The target was thioredoxin from Rudanella.

Target sequence: MHPGNSEIQPIRVPAKSTVLLIFMPPDRTDWQRSHLTDWAEAIKQRSAGALRVLKVEQANHPEVVQSFDIRQFPTLVLVQQGTERWRQEGPPNEITMALLDRQLTQ

Starting antibody Fv: VH: EVQLVQSGAEVKKPGESLRISCKGSGYSFPNYYISWVRQMPGKGLEWMGRIFMADSTTNYSPSFQGHVTLSADKSISTAYLQWSSLKASDTAIYYCARNLGRTLIDFGSWGQGTLVTVSS VL: DIQMTQSPSSLSASVGDRVTITCRASQSISFLLNWYQQKPGKAPKLLIYAASFLQSGVPSRFSGRLSGTDFTLTISSLQPEDFATYYCQQGYTAARTFGQGTKVEIK

Backbone model:
């Protein structure tokens, strides 16, 4: 049996870390949740390890939600070397990938 | 470069009051927490509580609730840890540490520590 | 209240050794665990935040992992400056808690 926690696998971090936080809709029946999960997996694969992706639940991570002053769900937050560099309120859309790429290539 | 500078060492007797300070520099907006951490001689680190500099909202460890008071003066970027009546068991080094908002970093900056010695 | 249990309490190692320190949380804390290094007479220094991310300026020989409520700090090749006491700390609740510490001594 696998350990049953695939999204919190052991992670090794390079000296300069970049992570995308996805603040998930708190309503467990919100159909955006499966889309966000699929989108998160796709961007992880596209980045080939340059970008770490973490899904954040309000119910499980109230201190993180408070620290980032999250007022709308979903919200995407790009963190570089621990600190917020960019955010998008609302779900990923047709231009989100291009916006994210611009931030990563700066 | 962020720096937290604490007030100097103190030698006190049981029953005396004391207030020690932690002054921040290199960051002008008060939207951050200052935590206080005790380290008794030869012991580990103990989180005592925190204060949000902007509005003085506090959280205390259950072990320290009612035993110390945290306060802040945001106009001079200074947090305070205060005892109304010291005990010998308060002998320790006291650190302040800072949490900013919009970061995954917890306690990225620490003060140099203030040694408090309480003896007759 | 979340209890953080470190093991071992102390260890002896030689320069060049691989060192692993373990921290277990009494309940789920997600990825919200930090590691600090403290040398005698000095303030603690942040090494690892959010379980596995290196703080700026920390050498790459330091790494962090998590599996459920078990967290490890690994030093891949111990250097003379790494002899210190190491603490884990959870940032999951407003009331932070530290592990009891692990002293790494020269053999």
């Amino acid at each position: 049996m696998h350990p049953g926690n695939s999204e919190i696998q052991p992670i090794r971090v390079p000296a300069k870390s970049t992570v995308l936080l996805i603040f998930m809709p708190p309503d467990r029946t919100d159909w955006q949740r499966s889309h966000l999960t699929d989108w998160a997996e796709a961007i992880k694969q596209r980045s080939a390890g340059a970008l770490r992706v973490l899904k954040v639940e309000q119910a499980n991570h109230p201190e993180v939600v408070q620290s980032f002053d999250i007022r709308q769900f979903p919200t995407l937050v790009l963190v570089q070397q621990g600190t917020e560099r960019w955010r998008q309120e609302g779900p990923p859309n047709e231009i989100t990938m291009a916006l994210l790429d611009r931030q990563l290539t700066q | 470069e962020v720096q937290l500078v604490q007030s100097g060492a103190e030698v006190k007797k049981p029953g005396e009051s004391l207030r020690i300070s932690c002054k921040g520099s290199g960051y002008s907006f008060p939207n951050y927490y200052i935590s206080w951490v005790r380290q008794m001689p030869g012991k580990g680190l103990e989180w005592m509580g925190r204060i949000f500099m902007a509005d003085s909202t506090t959280n205390y460890s259950p072990s320290f609730q009612g035993h110390v008071t945290l306060s802040a003066d945001k106009s001079i970027s200074t947090a305070y840890l205060q005892w109304s009546s010291l005990k010998a068991s308060d002998t320790a080094i006291y650190y302040c540490a800072r949490n900013l908002g919009r970061t995954l970093i917890d306690f990225g900056s620490w003060g140099q520590g203030t040694l408090v010695t309480v003896s007759s | 209240d979340i209890q953080m249990t470190q093991s071992p309490s102390s260890l002896s190692a030689s320069v060049g050794d691989r060192v692993t320190i373990t921290c277990r949380a009494s309940q789920s804390i997600s990825f919200l665990l930090n590691w600090y290094q403290q040398k005698p007479g000095k303030a603690p220094k942040l090494l690892i935040y959010a379980a596995s991310f290196l703080q700026s300026g920390v050498p790459s020989r330091f790494s962090g992992r998590l599996s459920g409520t078990d967290f490890t700090l690994t030093i891949s090749s111990l250097q003379p400056e790494d002899f210190a006491t190491y603490y884990c700390q959870q940032g999951y609740t407003a009331a932070r808690t530290f592990g009891q510490g692990t002293k790494v001594e020269i053999k």

All structures and effects on binding described here were computed, and none was tested by experiment.

The first mutant carried heavy T103K in CDR-H3 (numbering is sequential along each chain). Heavy Thr103 had hydrogen-bonded through its backbone to target Ser67 and had also bonded to the backbone of target Gly82. By the model, the mutant was less likely to bind, so the starting design remained the template, the best design so far. The lysine traded those bonds for one to target Thr83. Despite gains around target Glu63 and Gln66, heavy Leu104 lost contact with target Phe68, and light Ser30 with target His61. The longer side chain probably disturbed the seating of the loop.

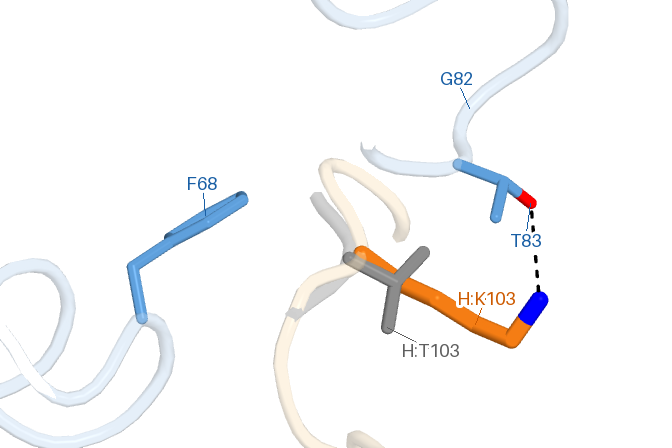
Heavy T103K is shown near target Phe68, Gly82 and Thr83, with the old side chain gray, the new one orange and target residues blue. These views use one predicted model apiece and draw its polar contacts as dashes; some don't hold up in repeat predictions, and the text doesn't count them.

Heavy R102Y changed the neighboring position. The arginine had made backbone-to-backbone hydrogen bonds with target Ser67 and Glu84, lain against Phe68 and Glu84, and formed salt bridges with Asp69 and Glu84, close to the like charge of target Arg87. The model judged this mutant far less likely to bind. It could not be placed reliably on the target, but a neutral ring was presumably a poor substitute for a cation between acidic groups.

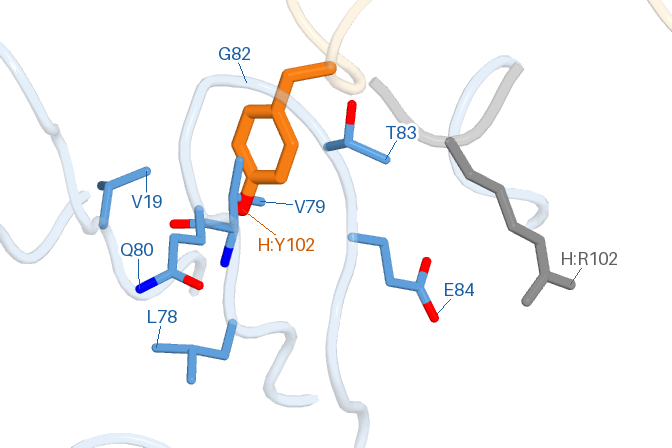
Heavy R102Y is laid onto the earlier design's pose, with target residues including Val79, Gly82 and Glu84.

The next mutant combined heavy T103M with light F53L. Heavy Thr103 had linked target Ser67 and Gly82, while light Phe53 in CDR-L2 had rested against target Ser17, Val19, Arg52 and Leu54. Predicted binding became much less likely, and no dependable arrangement of the complex emerged. Crowding by methionine or loss of the broad aromatic face could have been responsible, but the replacements were not tested separately.

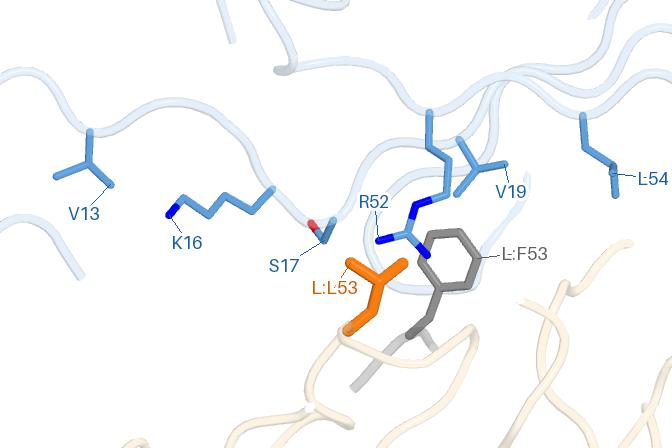
Light F53L is shown with target residues including Ser17, Val19, Arg52 and Leu54.

In heavy R102L, leucine took the place of the arginine that paired with target Asp69 and Glu84. This mutant was far less likely to bind, by the model. Its position on the target was uncertain. Leucine could offer hydrocarbon surface to target Phe68 but nothing to the carboxylates, which suggested that nonpolar contact alone was insufficient here.

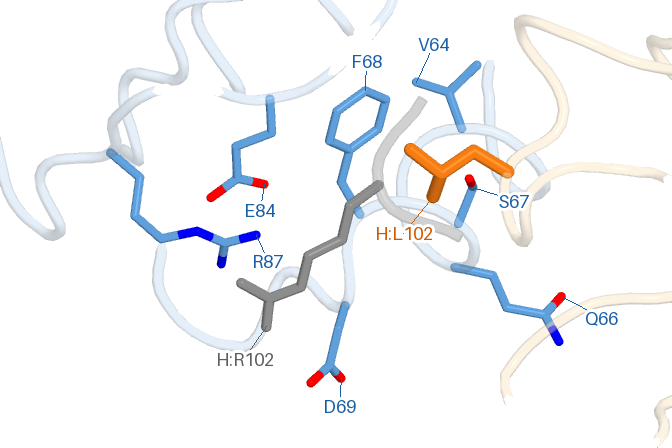
Heavy R102L is superimposed on the earlier pose near target Phe68, Asp69, Glu84 and Arg87.

Light Y92N altered CDR-L3, where the tyrosine had leaned on target Asn60 and hydrogen-bonded to its backbone. The model found the mutant more likely to bind, and it became the template. Asparagine kept the hydrogen bond without the ring's packing, and the backbone of light Ala94 gained a bond to target Glu63. A compact polar group apparently sufficed beside this target loop and may have let CDR-L3 settle more favorably.

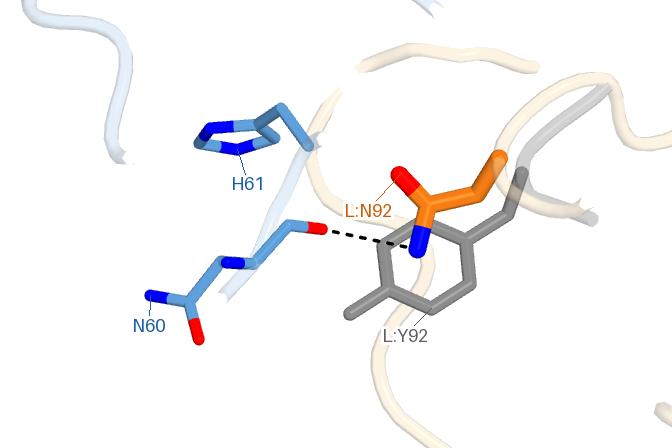
Light Y92N is shown beside target Asn60 and His61.

Heavy R102K and light S56V were then made together. Heavy Arg102 had bridged target Asp69 and Glu84, whereas light Ser56 in CDR-L2 had only grazed target Gln81. The pair left the antibody much less likely to bind in the model. The valine made closer contact with target Gln81. The lysine preserved the backbone bonds and packing but lost the salt bridges, while remaining near target Arg87. Positive charge may have needed the reach and shape of arginine's guanidinium group, although a cost from the valine could not be excluded.

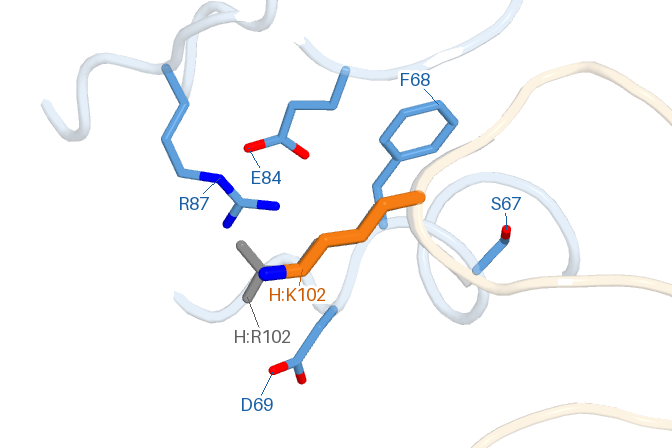
Heavy R102K is shown among target Ser67, Phe68, Asp69, Glu84 and Arg87.

Heavy L100S replaced a CDR-H3 leucine that had only brushed target Ser67. According to the model, binding was far less likely. Serine made equally slight contact, and light Leu32 gained contact with target His61, so the interface did not explain the decline. One possibility was that a small, flexible polar residue supported the loop's shape poorly.

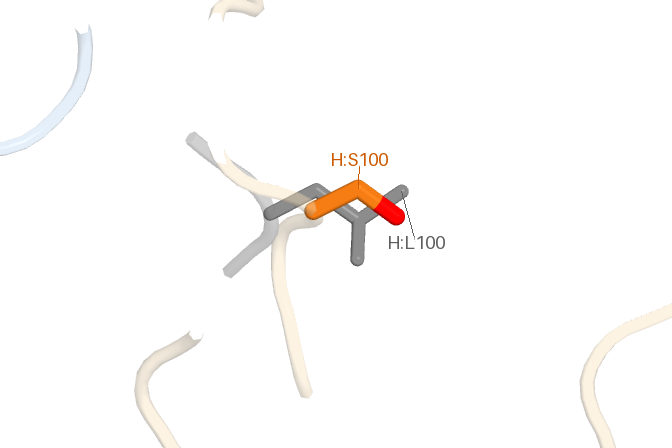
Heavy L100S is shown with the old binder laid onto the new pose and no target residue close enough to draw.

With heavy R102M, methionine was substituted for the arginine lying against target Phe68 and paired with Asp69 and Glu84. The modeled chance of binding fell steeply, and no trustworthy pose was obtained. Methionine is long and flexible but uncharged, so length evidently could not make up for the missing ion pairs.

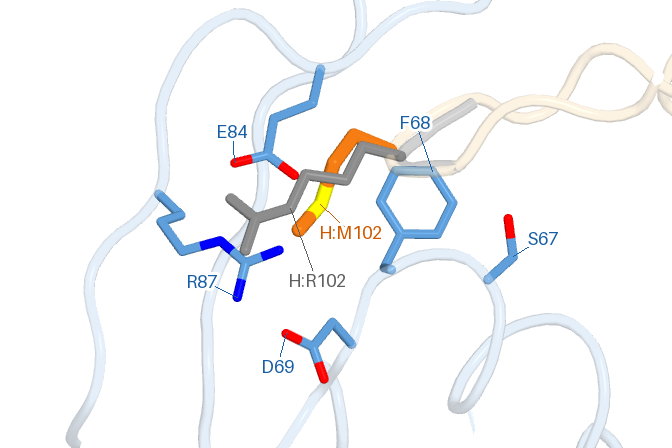
Heavy R102M is overlaid on the earlier pose beside target Phe68, Asp69 and Glu84.

Heavy R50L changed a CDR-H2 arginine that had formed a salt bridge with Glu63 on a target helix. The model rated the mutant much less likely to bind than the template. Leucine found no lasting contact, and the antibody shifted, losing the hydrogen bonds from light Ser30 to target His61 and from light Ala94 to target Glu63. The salt bridge therefore seemed to help position both chains.

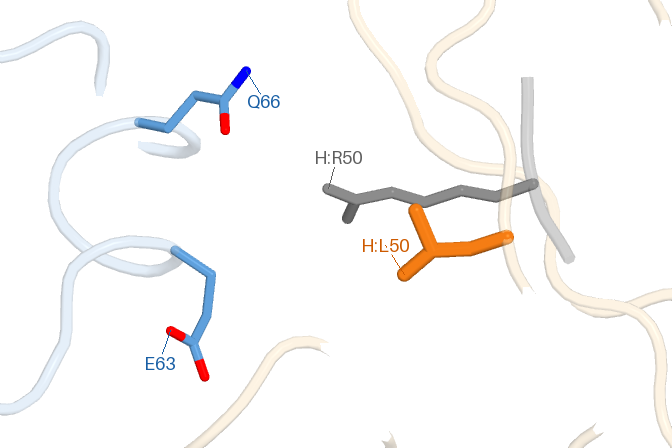
Heavy R50L is shown with target Glu63 and Gln66.

Heavy T103I exchanged the threonine bonded to target Ser67 and Gly82 for another beta-branched residue. The result was far less likely to bind, by the model, which could not settle on a placement. Isoleucine is larger and lacks a hydroxyl, and either feature might have been unwelcome against the backbone of target Gly82.

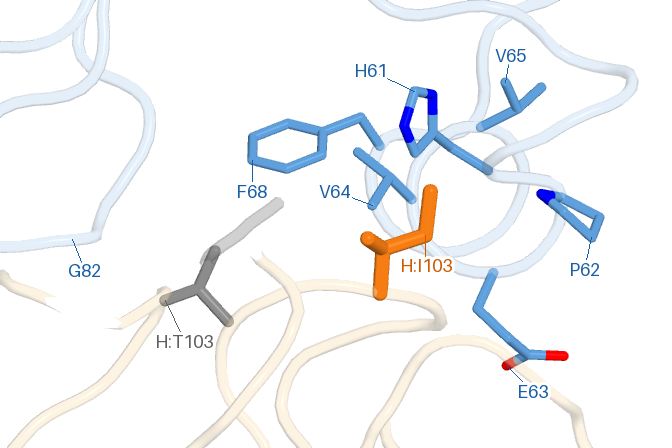
Heavy T103I is laid onto the earlier pose, with target residues including Val64, Phe68 and Gly82.

Another mutant joined heavy R102V to light G91D. Heavy Arg102 had engaged target Asp69 and Glu84, and light Gly91 in CDR-L3 had scarcely reached target Glu63. Binding was predicted to be much less likely, with no reliable structure to inspect. Valine could not supply the salt bridges, and the aspartate may have repelled target Glu63, though their separate costs were unknown.

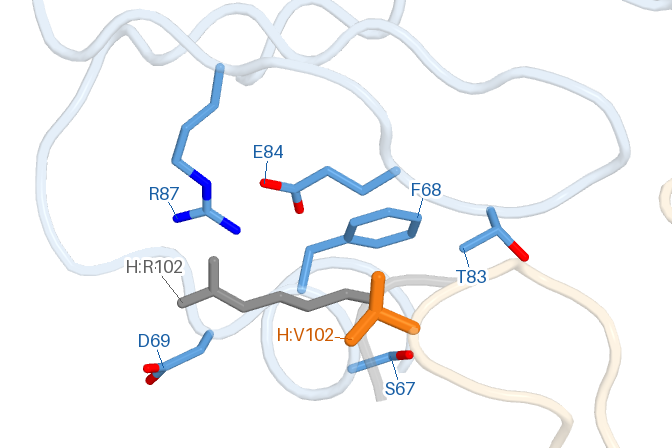
Heavy R102V is superimposed on the earlier pose near target Asp69, Thr83, Glu84 and Arg87.

Heavy L100P and heavy T103S were introduced together in CDR-H3. The leucine had made marginal contact with target Ser67, and the threonine had bonded to Ser67 and Gly82. This mutant was more likely to bind in the model, and both replacements entered the template. Proline remained peripheral, while serine kept the bond to target Gly82 and lost that to Ser67. With no added contact to explain the gain, proline may have stiffened the loop, or serine may have fitted its hydroxyl in more easily. Neither could be credited alone.

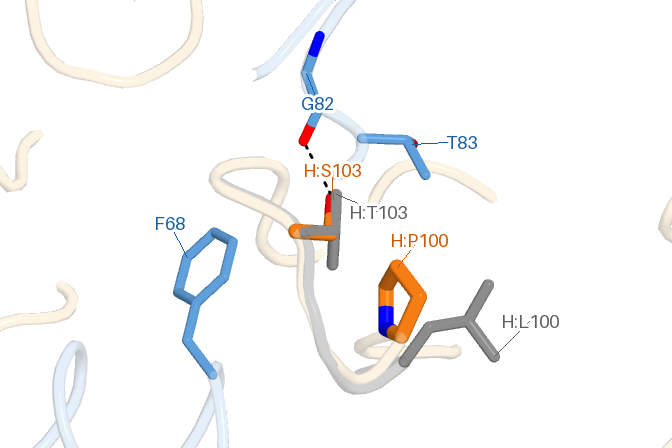
Heavy T103S and heavy L100P are shown with target Phe68, Gly82 and Thr83.

Heavy G101K added a side chain where glycine had lightly touched target Ser67. The modeled likelihood of binding rose, and the mutant became the template. Lysine lay against target Ser67 and formed a salt bridge with Asp69. Heavy Arg102 also gained packing with target Asp69, and light Arg96 with target Glu63, although light Ala94 lost its bond to that glutamate. The benefit plausibly came from bringing another cation to the acidic loop residue while leaving heavy Arg102 in place.

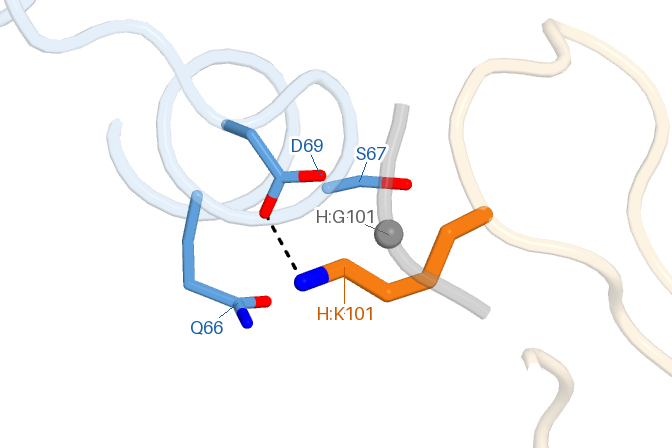
Heavy G101K is shown beside target Gln66, Ser67 and Asp69.

Light T93H replaced a CDR-L3 threonine at the fringe of target Glu63. The model considered the mutant about as likely to bind as the template, which was kept. Histidine remained just as peripheral, and heavy Arg102 lost its packing against target Asp69 but kept the salt bridge. Neither side chain at light position 93 appeared to contribute much.

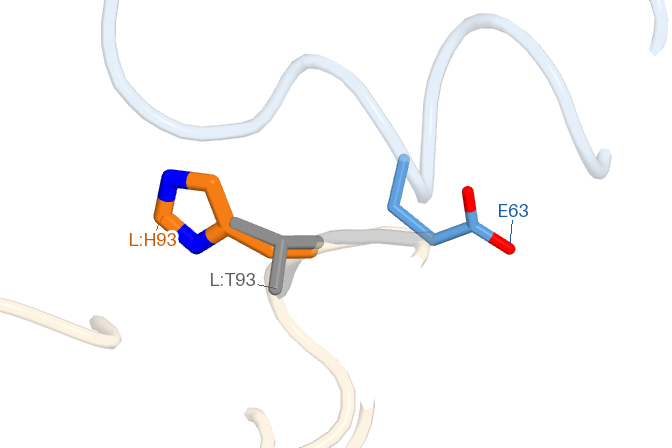
Light T93H is shown near target Glu63.

Heavy K101R exchanged the lysine that contacted target Ser67 and Asp69 for the other strongly basic residue. The predicted chance of binding was essentially unchanged, and the template retained lysine. Arginine reproduced the packing and salt bridge and added a hydrogen bond to the backbone of target Gln66, without evident benefit. A long cation of either kind seemed to serve here.

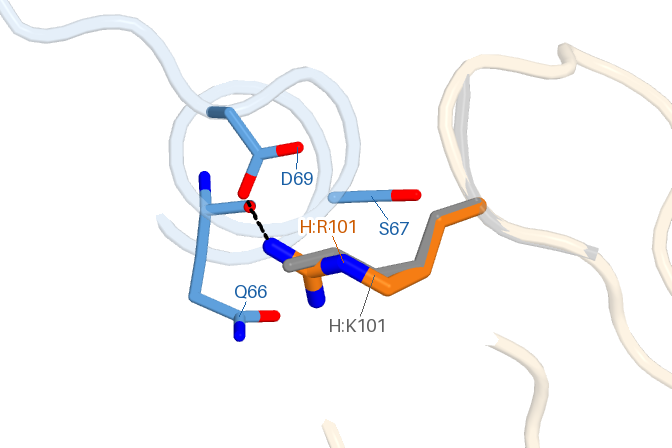
Heavy K101R is shown with target Gln66, Ser67 and Asp69.

Heavy K101S was paired with light L32F. The lysine had lain along target Ser67 and paired with Asp69, while light Leu32 in CDR-L1 had nestled against target His61 and Val64. By the model, this mutant was less likely to bind, and the template stood. Serine lost the salt bridge and hardly reached target Ser67, whereas phenylalanine kept the leucine's partners. Light Asn92 gained a hydrogen bond to target His61 as light Ser30 lost its own. Heavy Tyr33 lost its bond to target Gln66, and heavy Arg102 its packing against target Asp69. Removal of the charge was a plausible cause, but the larger ring may have contributed.

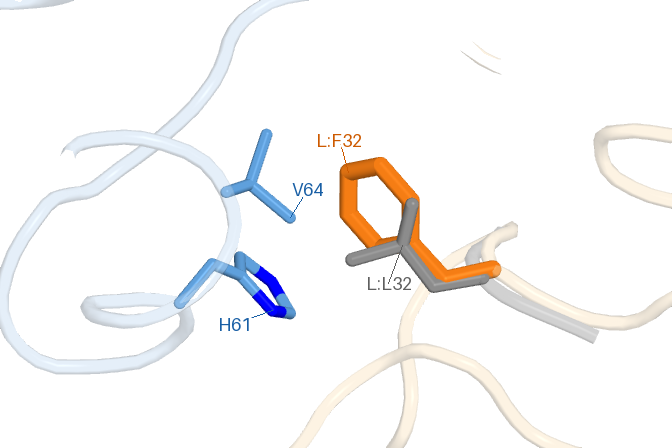
Light L32F is shown against target His61 and Val64.

The best design overall carried light Y92N with heavy L100P, G101K and T103S. By the model, it was far more likely to bind than the starting antibody, and its interface was predicted with confidence.

Final antibody Fv: VH: EVQLVQSGAEVKKPGESLRISCKGSGYSFPNYYISWVRQMPGKGLEWMGRIFMADSTTNYSPSFQGHVTLSADKSISTAYLQWSSLKASDTAIYYCARNPKRSLIDFGSWGQGTLVTVSS VL: DIQMTQSPSSLSASVGDRVTITCRASQSISFLLNWYQQKPGKAPKLLIYAASFLQSGVPSRFSGRLSGTDFTLTISSLQPEDFATYYCQQGNTAARTFGQGTKVEIK

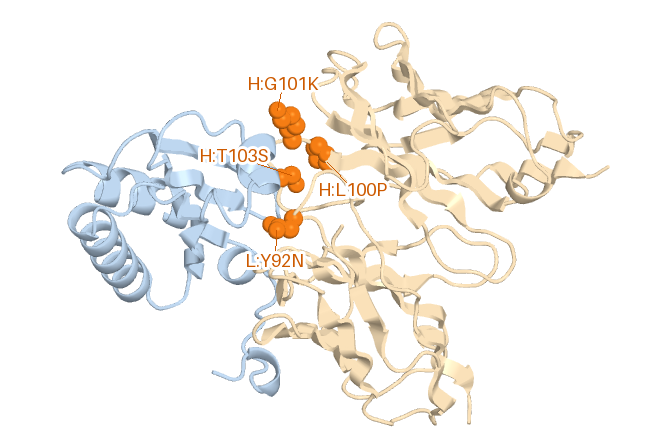
The whole final complex is shown with the target pale blue, the binder pale orange and side chains that differ from the start as orange spheres.

The predictions favored a binder that met the target's acidic residues with well-placed cations. Heavy position 102 called for arginine between target Asp69 and Glu84, whereas heavy position 101 accepted lysine or arginine. Target Glu63 was paired with heavy Arg50 and light Arg96. Compact polar residues suited the contacts with the target backbone: serine or threonine at heavy 103 for Gly82, and asparagine at light 92 for Asn60. Proline at heavy 100 was favored in combination with heavy Ser103.

Nonpolar contact came from heavy Leu104 against target Leu21, Phe68 and Val79, from light Phe31 and Phe53 over the target's strands, and from light Leu32 against target Val64, although none was varied alone. The predictions argued against replacing heavy Arg102, removing the charge of heavy Arg50, placing serine at heavy 100, or putting anything larger than threonine at heavy 103.